User: The target, a bacterial Death-on-curing family protein, presents helices where leucines and isoleucine lie beside acidic residues, along with strands and loops rich in basic ones. How can a nanobody suit a surface both oily and charged?

Target: MTLAPVFLTLEQVLEAHREQLSLFGGSDGVRDQGLLDAALAMPRAGFGGQFAHEDIPAMAAAYLFHIVKNHPFFDGNKRVGADVALIFLALNGLKSLLTNEELVSLTLGVAEGRTSKKDATETLRRKTRRLRRGRKRP

Starting nanobody: QVQLVESGGGLVQAGGSLRLSCAASGFTVSSHRMAWFRRAPGKEREFVAAIIGKGGMTFYTDSVKGRFTISRDHAKNTVSLQMNSLRPEDTAVYYCATLNLQTGEDYWGQGTRVTVSA

Backbone model:
Amino acid sequence: MTLAPVFLTLEQVLEAHREQLSLFGGSDGVRDQGLLDAALAMPRAGFGGQFAHEDIPAMAAAYLFHIVKNHPFFDGNKRVGADVALIFLALNGLKSLLTNEELVSLTLGVAEGRTSKKDATETLRRKTRRLRRGRKRP
Amino acid sequence: QVQLVESGGGLVQAGGSLRLSCAASGFTVSSHRMAWFRRAPGKEREFVAAIIGKGGMTFYTDSVKGRFTISRDHAKNTVSLQMNSLRPEDTAVYYCATLNLQTGEDYWGQGTRVTVSA
């Protein structure tokens, strides 16, 4: 908490969405701008000068959870929610250790109501490490 | 073999400019998310800038916005950091890196030293 988190802007999230559609298909477009704005406000939400989400993994979980649950795009909400959360971790010096299968399972759990924001936060806290200068190379 | 090699560091007076370059081999920079980090003496490594996606979307830490510009050149397979209006606080070793956002290896260069004198 000694440095301010680097948050994504709306334009950056829209580009991530565009990238996901380019890779995986689906209909372009924002279904509900208000729900998108609401989802993007959550990671930086706070009271009394303090963030409501207490650490970087919690903020990443908020991105994933609220994009997926708010369903602001016509297509790609699960993929974008997951991708934005990972981008946010990386910009703040962290890396997800989730396998692709684990990330899909987490994201589907959120979409289907099986995984709470608290659960997603716990998962990301457990499965995140600092970015390192390169692998110890042989 | 993947390799990232930074260049362009040096000594410059406050208010001056430097352009850092990062040459990649063993992969295409356009197919990866690329970033610059820096480490000042006695401090932890911090994020500086990133360029992501086919559209080249950019991200900057607040302290460098408006002064630094990240870019990439697909033909030369390089990532660059144009640093203008340099301040003594920008003194650091600057590292080019990939951002592998899921499992897998991140690659880092060895770093290039930037010293900004008052």
């Amino acid at each position: 908490m000694t440095l301010a988190p680097v948050f994504l802007t709306l334009e950056q999230v829209l580009e991530a969405h565009r990238e996901q559609l380019s890779l995986f298909g689906g209909s372009d477009g924002v279904r509900d701008q208000g729900l998108l704005d609401a989802a993007l406000a959550m990671p930086r939400a706070g009271f009394g000068g303090q963030f409501a989400h207490e650490d970087i993994p919690a903020m990443a979980a908020a991105y994933l959870f609220h994009i997926v649950k708010n369903h602001p795009f016509f297509d790609g909400n699960k993929r974008v929610g997951a991708d934005v959360a990972l981008i946010f971790l990386a910009l703040n010096g962290l890396k997800s250790l989730l396998t692709n299968e684990e990330l899909v399972s987490l994201t589907l759990g959120v979409a289907e109501g099986r995984t709470s924001k608290k659960d997603a936060t716990e998962t990301l806290r457990r499965k995140t490490r600092r970015l390192r200068r390169g692998r110890k190379r042989p | 073999q993947v390799q990232l090699v930074e260049s362009g560091g040096g000594l410059v007076q406050a208010g001056g400019s430097l352009r850092l370059s990062c040459a990649a081999s063993g992969f295409t920079v356009s197919s990866h998310r690329m970033a610059w980090f820096r480490r000042a003496p006695g401090k932890e490594r911090e994020f500086v800038a990133a360029i992501i996606g086919k559209g080249g979307m950019t991200f900057y830490t607040d302290s460098v916005k408006g002064r630094f510009t990240i870019s990439r050149d697909h033909a030369k397979n390089t990532v660059s950091l144009q640093m203008n209006s340099l301040r003594p606080e920008d003194t650091a070793v600057y590292y080019c890196a990939t951002l592998n956002l899921q499992t897998g290896e991140d690659y880092w260069g060895q770093g290039t030293r930037v010293t900004v004198s008052a």

Model: All structures and outcomes here are computed predictions of the interface, with nothing measured. Numbering runs sequentially along each chain, not by an antibody scheme, and residues are the binder's unless called the target's.

User: In CDR2, G55 hydrogen-bonds through its backbone to target E15, and M57 rests on target E11, Q12 and E15. What do G55R and M57I do?

Model: Predicted affinity is higher, making this the running best. R55 keeps the bond and lies against target E15 and R18, despite the latter's like charge; I57 covers target Q12 and E15. Added packing may help, though neither substitution is isolated.

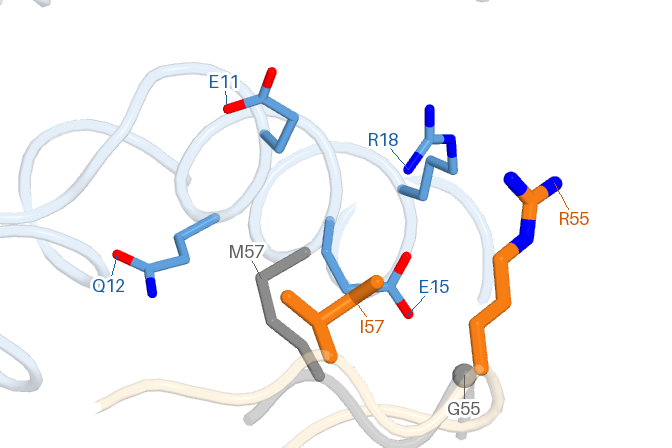
G55R and M57I beside target E11, Q12, E15 and R18, with old side chains gray, new ones orange and target residues blue. These views use one predicted model apiece and draw its polar contacts as dashes; the text counts only contacts that most of the models share.

User: Next are G53A and D106Y. G53's backbone bonds to target E19, while D106 in CDR3 grazes target K95 and the L131 loop.

Model: Predicted binding is far worse, with no reliable placement. Position 53 may need glycine's flexibility, or the basic surroundings may favor aspartate at 106.

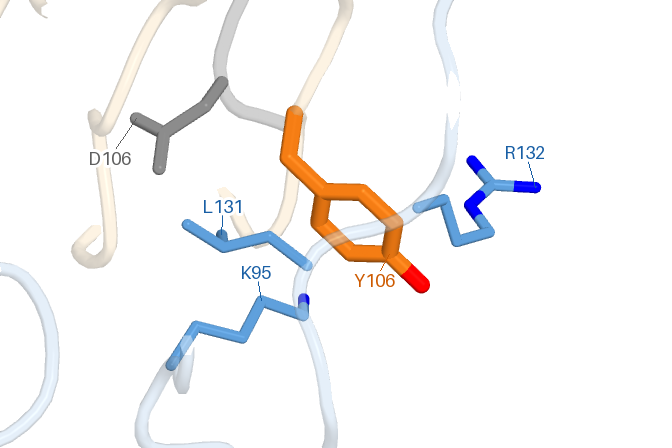
D106Y with target K95, L131 and R132.

User: What about R33Y, A50N and G104D? R33 in CDR1 salt-bridges target E19 and D83 and touches target I87. A50 brushes target L91, and G104's backbone bonds to target K95.

Model: They underperform badly in silico. No dependable structure emerges to show which is responsible.

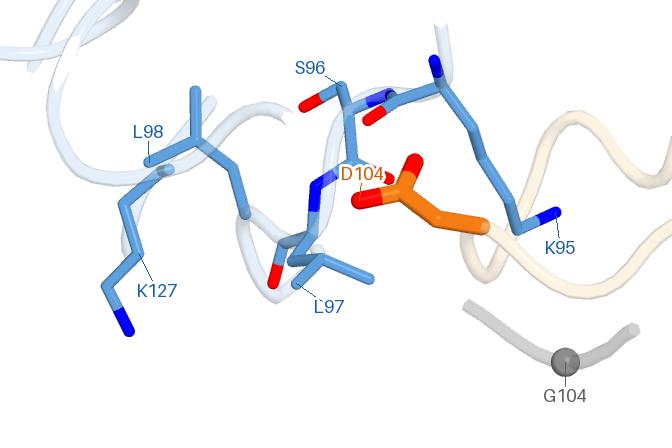
G104D laid onto the earlier pose, near target K95, S96, L97 and L98.

User: And I57R, T58L and Q102M? I57 contacts target Q12 and E15, T58's backbone bonds to target Q12, and Q102 skims target L86 and its surroundings.

Model: Predicted affinity is lower. L58 keeps its bond, and M102 meets target L86, T99 and N100. R57 salt-bridges target E19 and D83 while R33 loses target E19 and I87, suggesting the arginines compete.

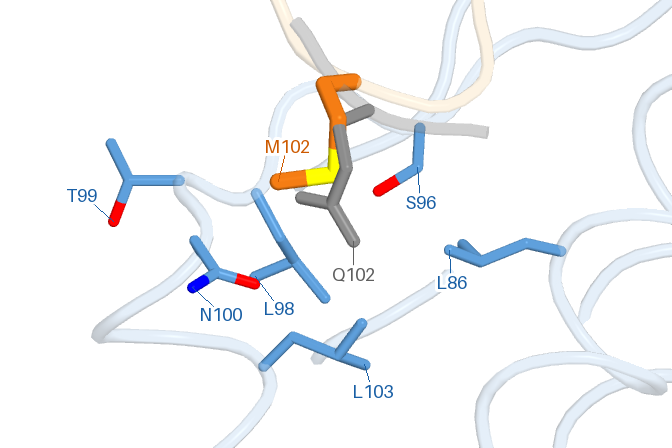
Q102M among target L86, L98, T99 and N100.

User: A50 only brushes target L91, and D106 the target's basic patch. How do A50P and D106T fare?

Model: They are expected to hurt greatly, and the binding mode is uncertain. Proline may distort the binder's strand, or the lost negative charge may matter.

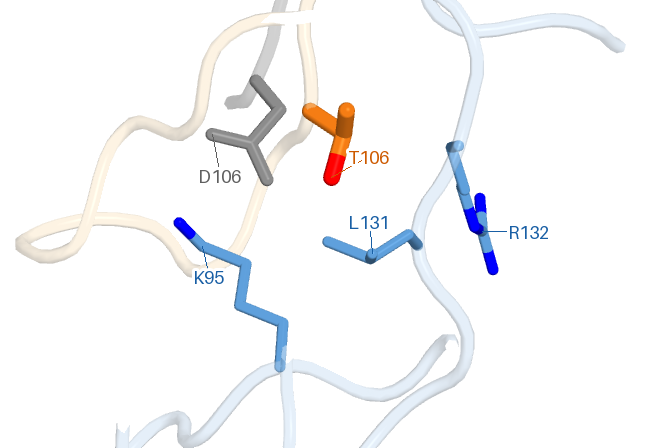
D106T overlaid on the earlier pose, with target K95, L131 and R132.

User: Consider K54R, R55Q and G104D. K54 grazes target E15, E19 and S22, R55 contacts target E15 and R18, and G104 bonds to target K95.

Model: Predicted affinity is about unchanged, so the running best stays. R54 hydrogen-bonds to target S22, Q55 retains target E15, and D104 trades its bond for a salt bridge to target R129. Gains and losses may cancel.

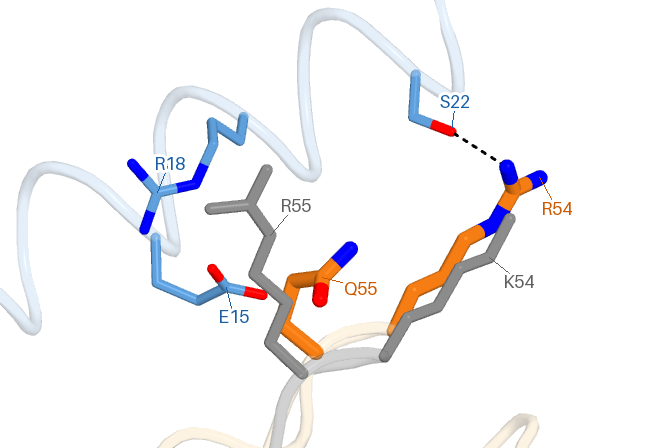
K54R and R55Q near target E15, R18 and S22.

User: What of I57H and T103S? I57 sits against target Q12 and E15; T103 lightly meets target K95, L98 and T99.

Model: The pair is predicted to bind far worse and finds no convincing fit. Histidine's polar ring may suit isoleucine's place poorly, but T103S could also contribute.

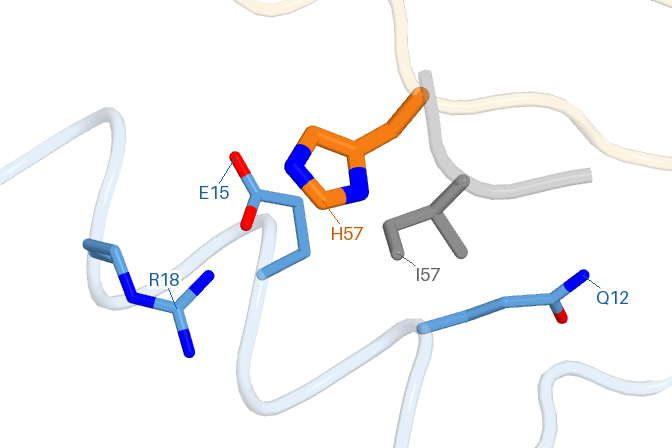
I57H beside target Q12, E15 and R18.

User: H32 has no stable target contact, and E105 hardly reaches target G134. What happens with H32Y and E105P?

Model: In silico it is roughly a tie, and neither is kept. Y32 has no steady partner and P105 only skims target K95, which may explain it, although R55 gains a salt bridge to target E15.

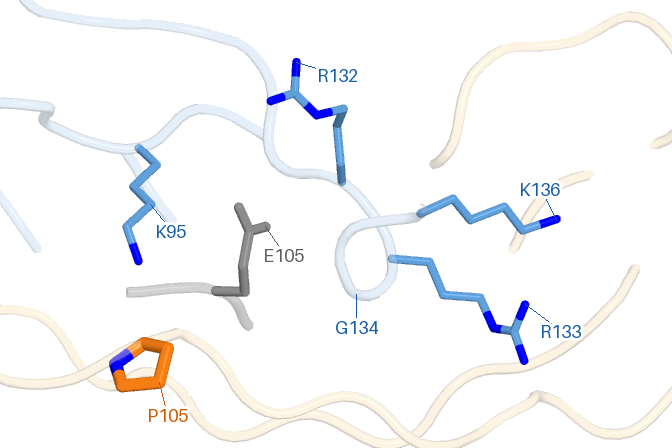
E105P with target K95, R132, R133 and G134.

User: Then R33K and E105Y, changing the arginine paired with target E19 and D83 and that same peripheral glutamate?

Model: Predicted affinity is much lower, without a trustworthy pose. Lysine preserves the charge, so side-chain geometry or the bulky tyrosine may be the cause.

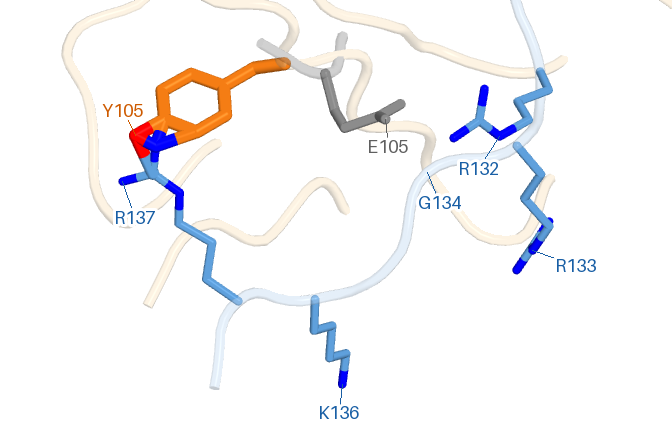
E105Y near target R132, R133, G134 and K136.

User: How about K54P and N100H? K54 lies loosely by target E15, E19 and S22, and binder N100 by target K95.

Model: This variant is predicted to bind better and becomes the running best. P54 settles against target E19, while H100 still only grazes target K95. Proline may stiffen CDR2 usefully, though its effect is not isolated.

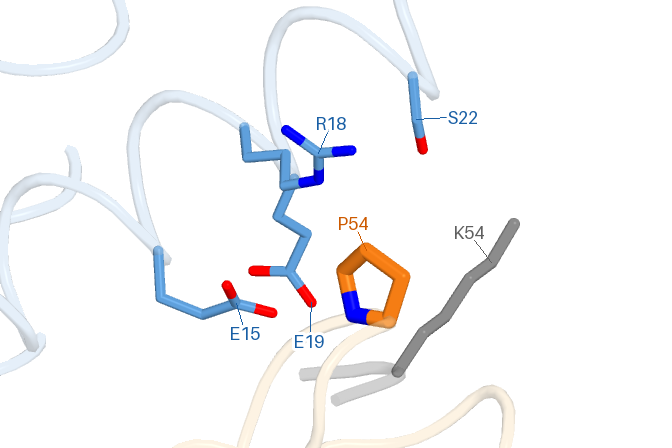
K54P beside target E15, R18, E19 and S22.

User: Q102 now rests on target L86, and T103 touches target T99 and hydrogen-bonds to target N100. What do Q102G and T103P give?

Model: They underperform in silico. The backbones of G102 and H100 bond to target K95, and P103 retains target T99. Perhaps that cannot repay the lost contacts with target L86 and N100.

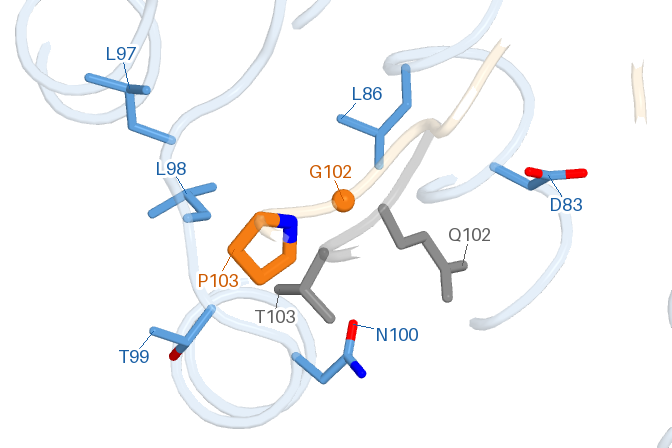
Q102G and T103P with target L86, L97, L98, T99 and N100.

User: Suppose T103P, replacing that same threonine, comes with H32Y at the position lacking contacts?

Model: Predicted binding is worse. P103 moves onto target L97 and L98, while F59 loses target I87 and Q102 loses target L86. Poorer coverage of the hydrophobic helix may be the cost.

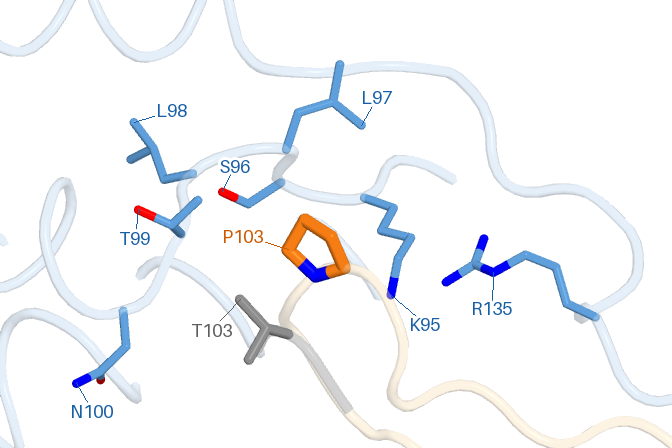
T103P among target K95, L97, L98, T99 and N100.

User: What about R55Y and D106K? In the running best, R55 salt-bridges target E15, and D106 target K95.

Model: Expected affinity falls sharply, and no pose is credible. Both charge pairs are removed, and K106 may repel target K95.

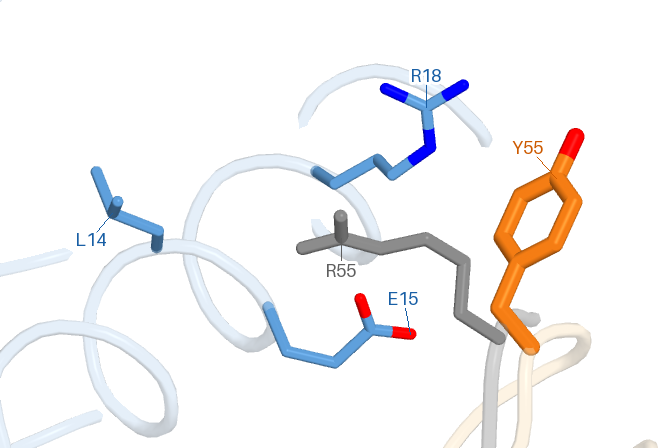
R55Y placed on the earlier pose, by target L14, E15 and R18.

User: And I57L with G104I? I57 lies against target E11, Q12 and E15; G104 just reaches target K95.

Model: These are expected to hurt severely, leaving the complex unresolved. Leucine branches differently, and isoleucine at 104 could crowd the loop, but no contacts settle the cause.

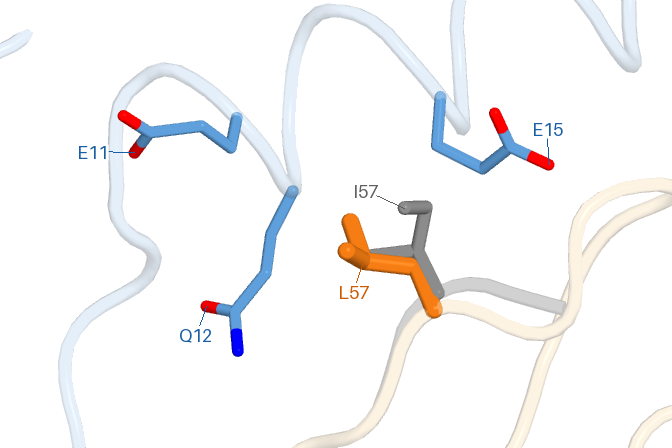
I57L with target E11, Q12 and E15.

User: Take T58L, Q102G and T103P. The old residues contact target Q12, L86, and T99 with N100, respectively.

Model: Predicted affinity is lower. L58 keeps its backbone bond, G102 and H100 bond to target K95, and P103 meets target L97 and T99. R55 loses its backbone bond to target E15, possibly adding to the cost of the lost CDR3 contacts.

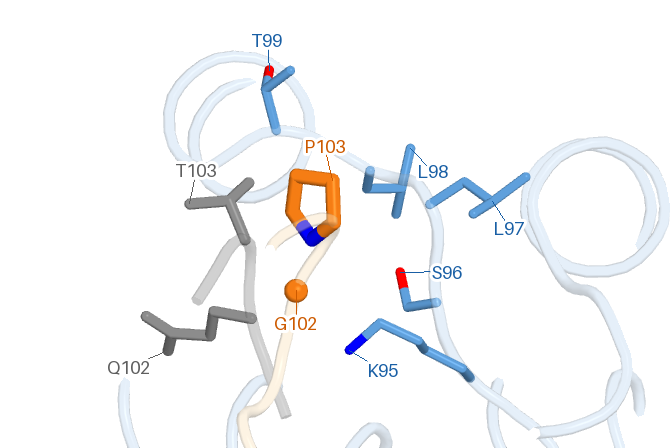
Q102G and T103P near target K95, L97 and T99, with the old binder laid onto the new pose.

User: What if R33N accompanies Q102G and T103P? R33 holds target E19, D83 and I87; the other two contact target L86, T99 and N100.

Model: Predicted affinity is far higher, giving a new running best. The pose shifts: N33 has no steady contact, I52 reaches target I87, G102 and H100 bond to target K95, and P103 covers target L97 and L98. The CDR3 pair alone underperforms, so R33N makes the difference in this background. Removing the long arginine plausibly lets the reshaped loop seat better.

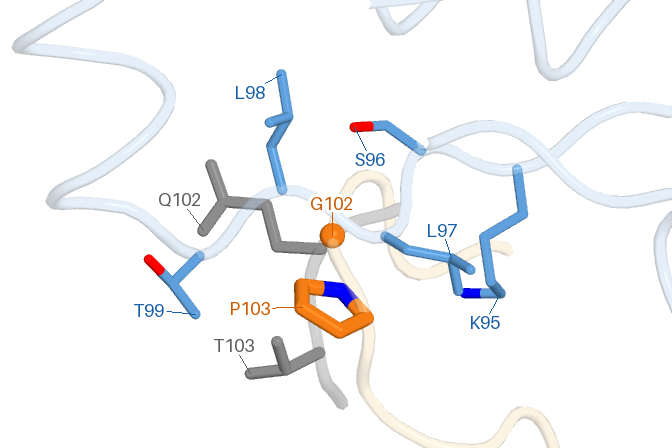
Q102G and T103P by target K95, L97 and L98, with the old binder superposed on the new pose.

User: How do P54W, F59L and L101I fare? P54 touches target E19, F59 target L8, Q12, I87 and L91, and L101 target L86 and I87.

Model: This trial underperforms heavily in silico, with no secure placement. Reshaping these side chains may spoil close packing, though their effects cannot be separated.

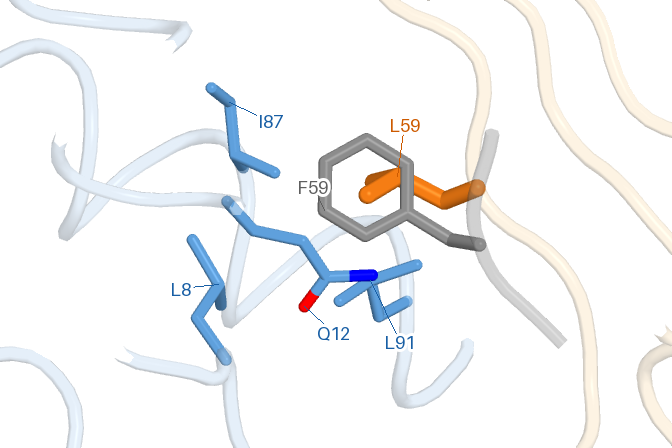
F59L among target L8, Q12, I87 and L91.

User: Which design comes out best overall?

Model: The one carrying R33N, K54P, G55R, M57I, N100H, Q102G and T103P, predicted to bind far better than the start, with a confidently modelled interface.

Its sequence: QVQLVESGGGLVQAGGSLRLSCAASGFTVSSHNMAWFRRAPGKEREFVAAIIGPRGITFYTDSVKGRFTISRDHAKNTVSLQMNSLRPEDTAVYYCATLHLGPGEDYWGQGTRVTVSA

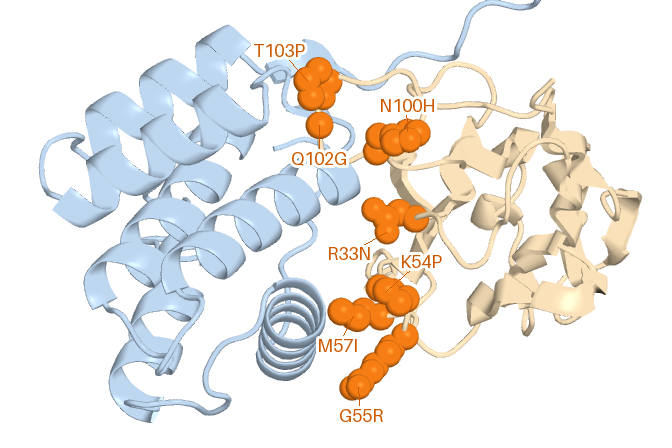
The whole final complex, target pale blue and binder pale orange, with changed side chains as orange spheres.

User: What does this target want from a binder?

Model: The predictions favor hydrophobic cover for target L86, I87, A90 and L91, supplied by F47, I52, F59, L99 and L101. Along the target's acidic helix they favor P54, R55 and I57, with T58's backbone bonding to target Q12.

In CDR3, they favor backbone bonds from H100, G102 and G104 to target K95, aspartate at 106 to pair with that lysine, and proline at 103 against target L97 and L98. Framework residues F37, E44, R45 and W108 engage the target's stretch from R130 to R133.

G102 and P103 are favored only alongside the short N33, so avoid adopting them alone. Be wary of replacing G53, A50, I57, F59 or D106: every variant doing so is predicted to bind worse, although each also carries other substitutions.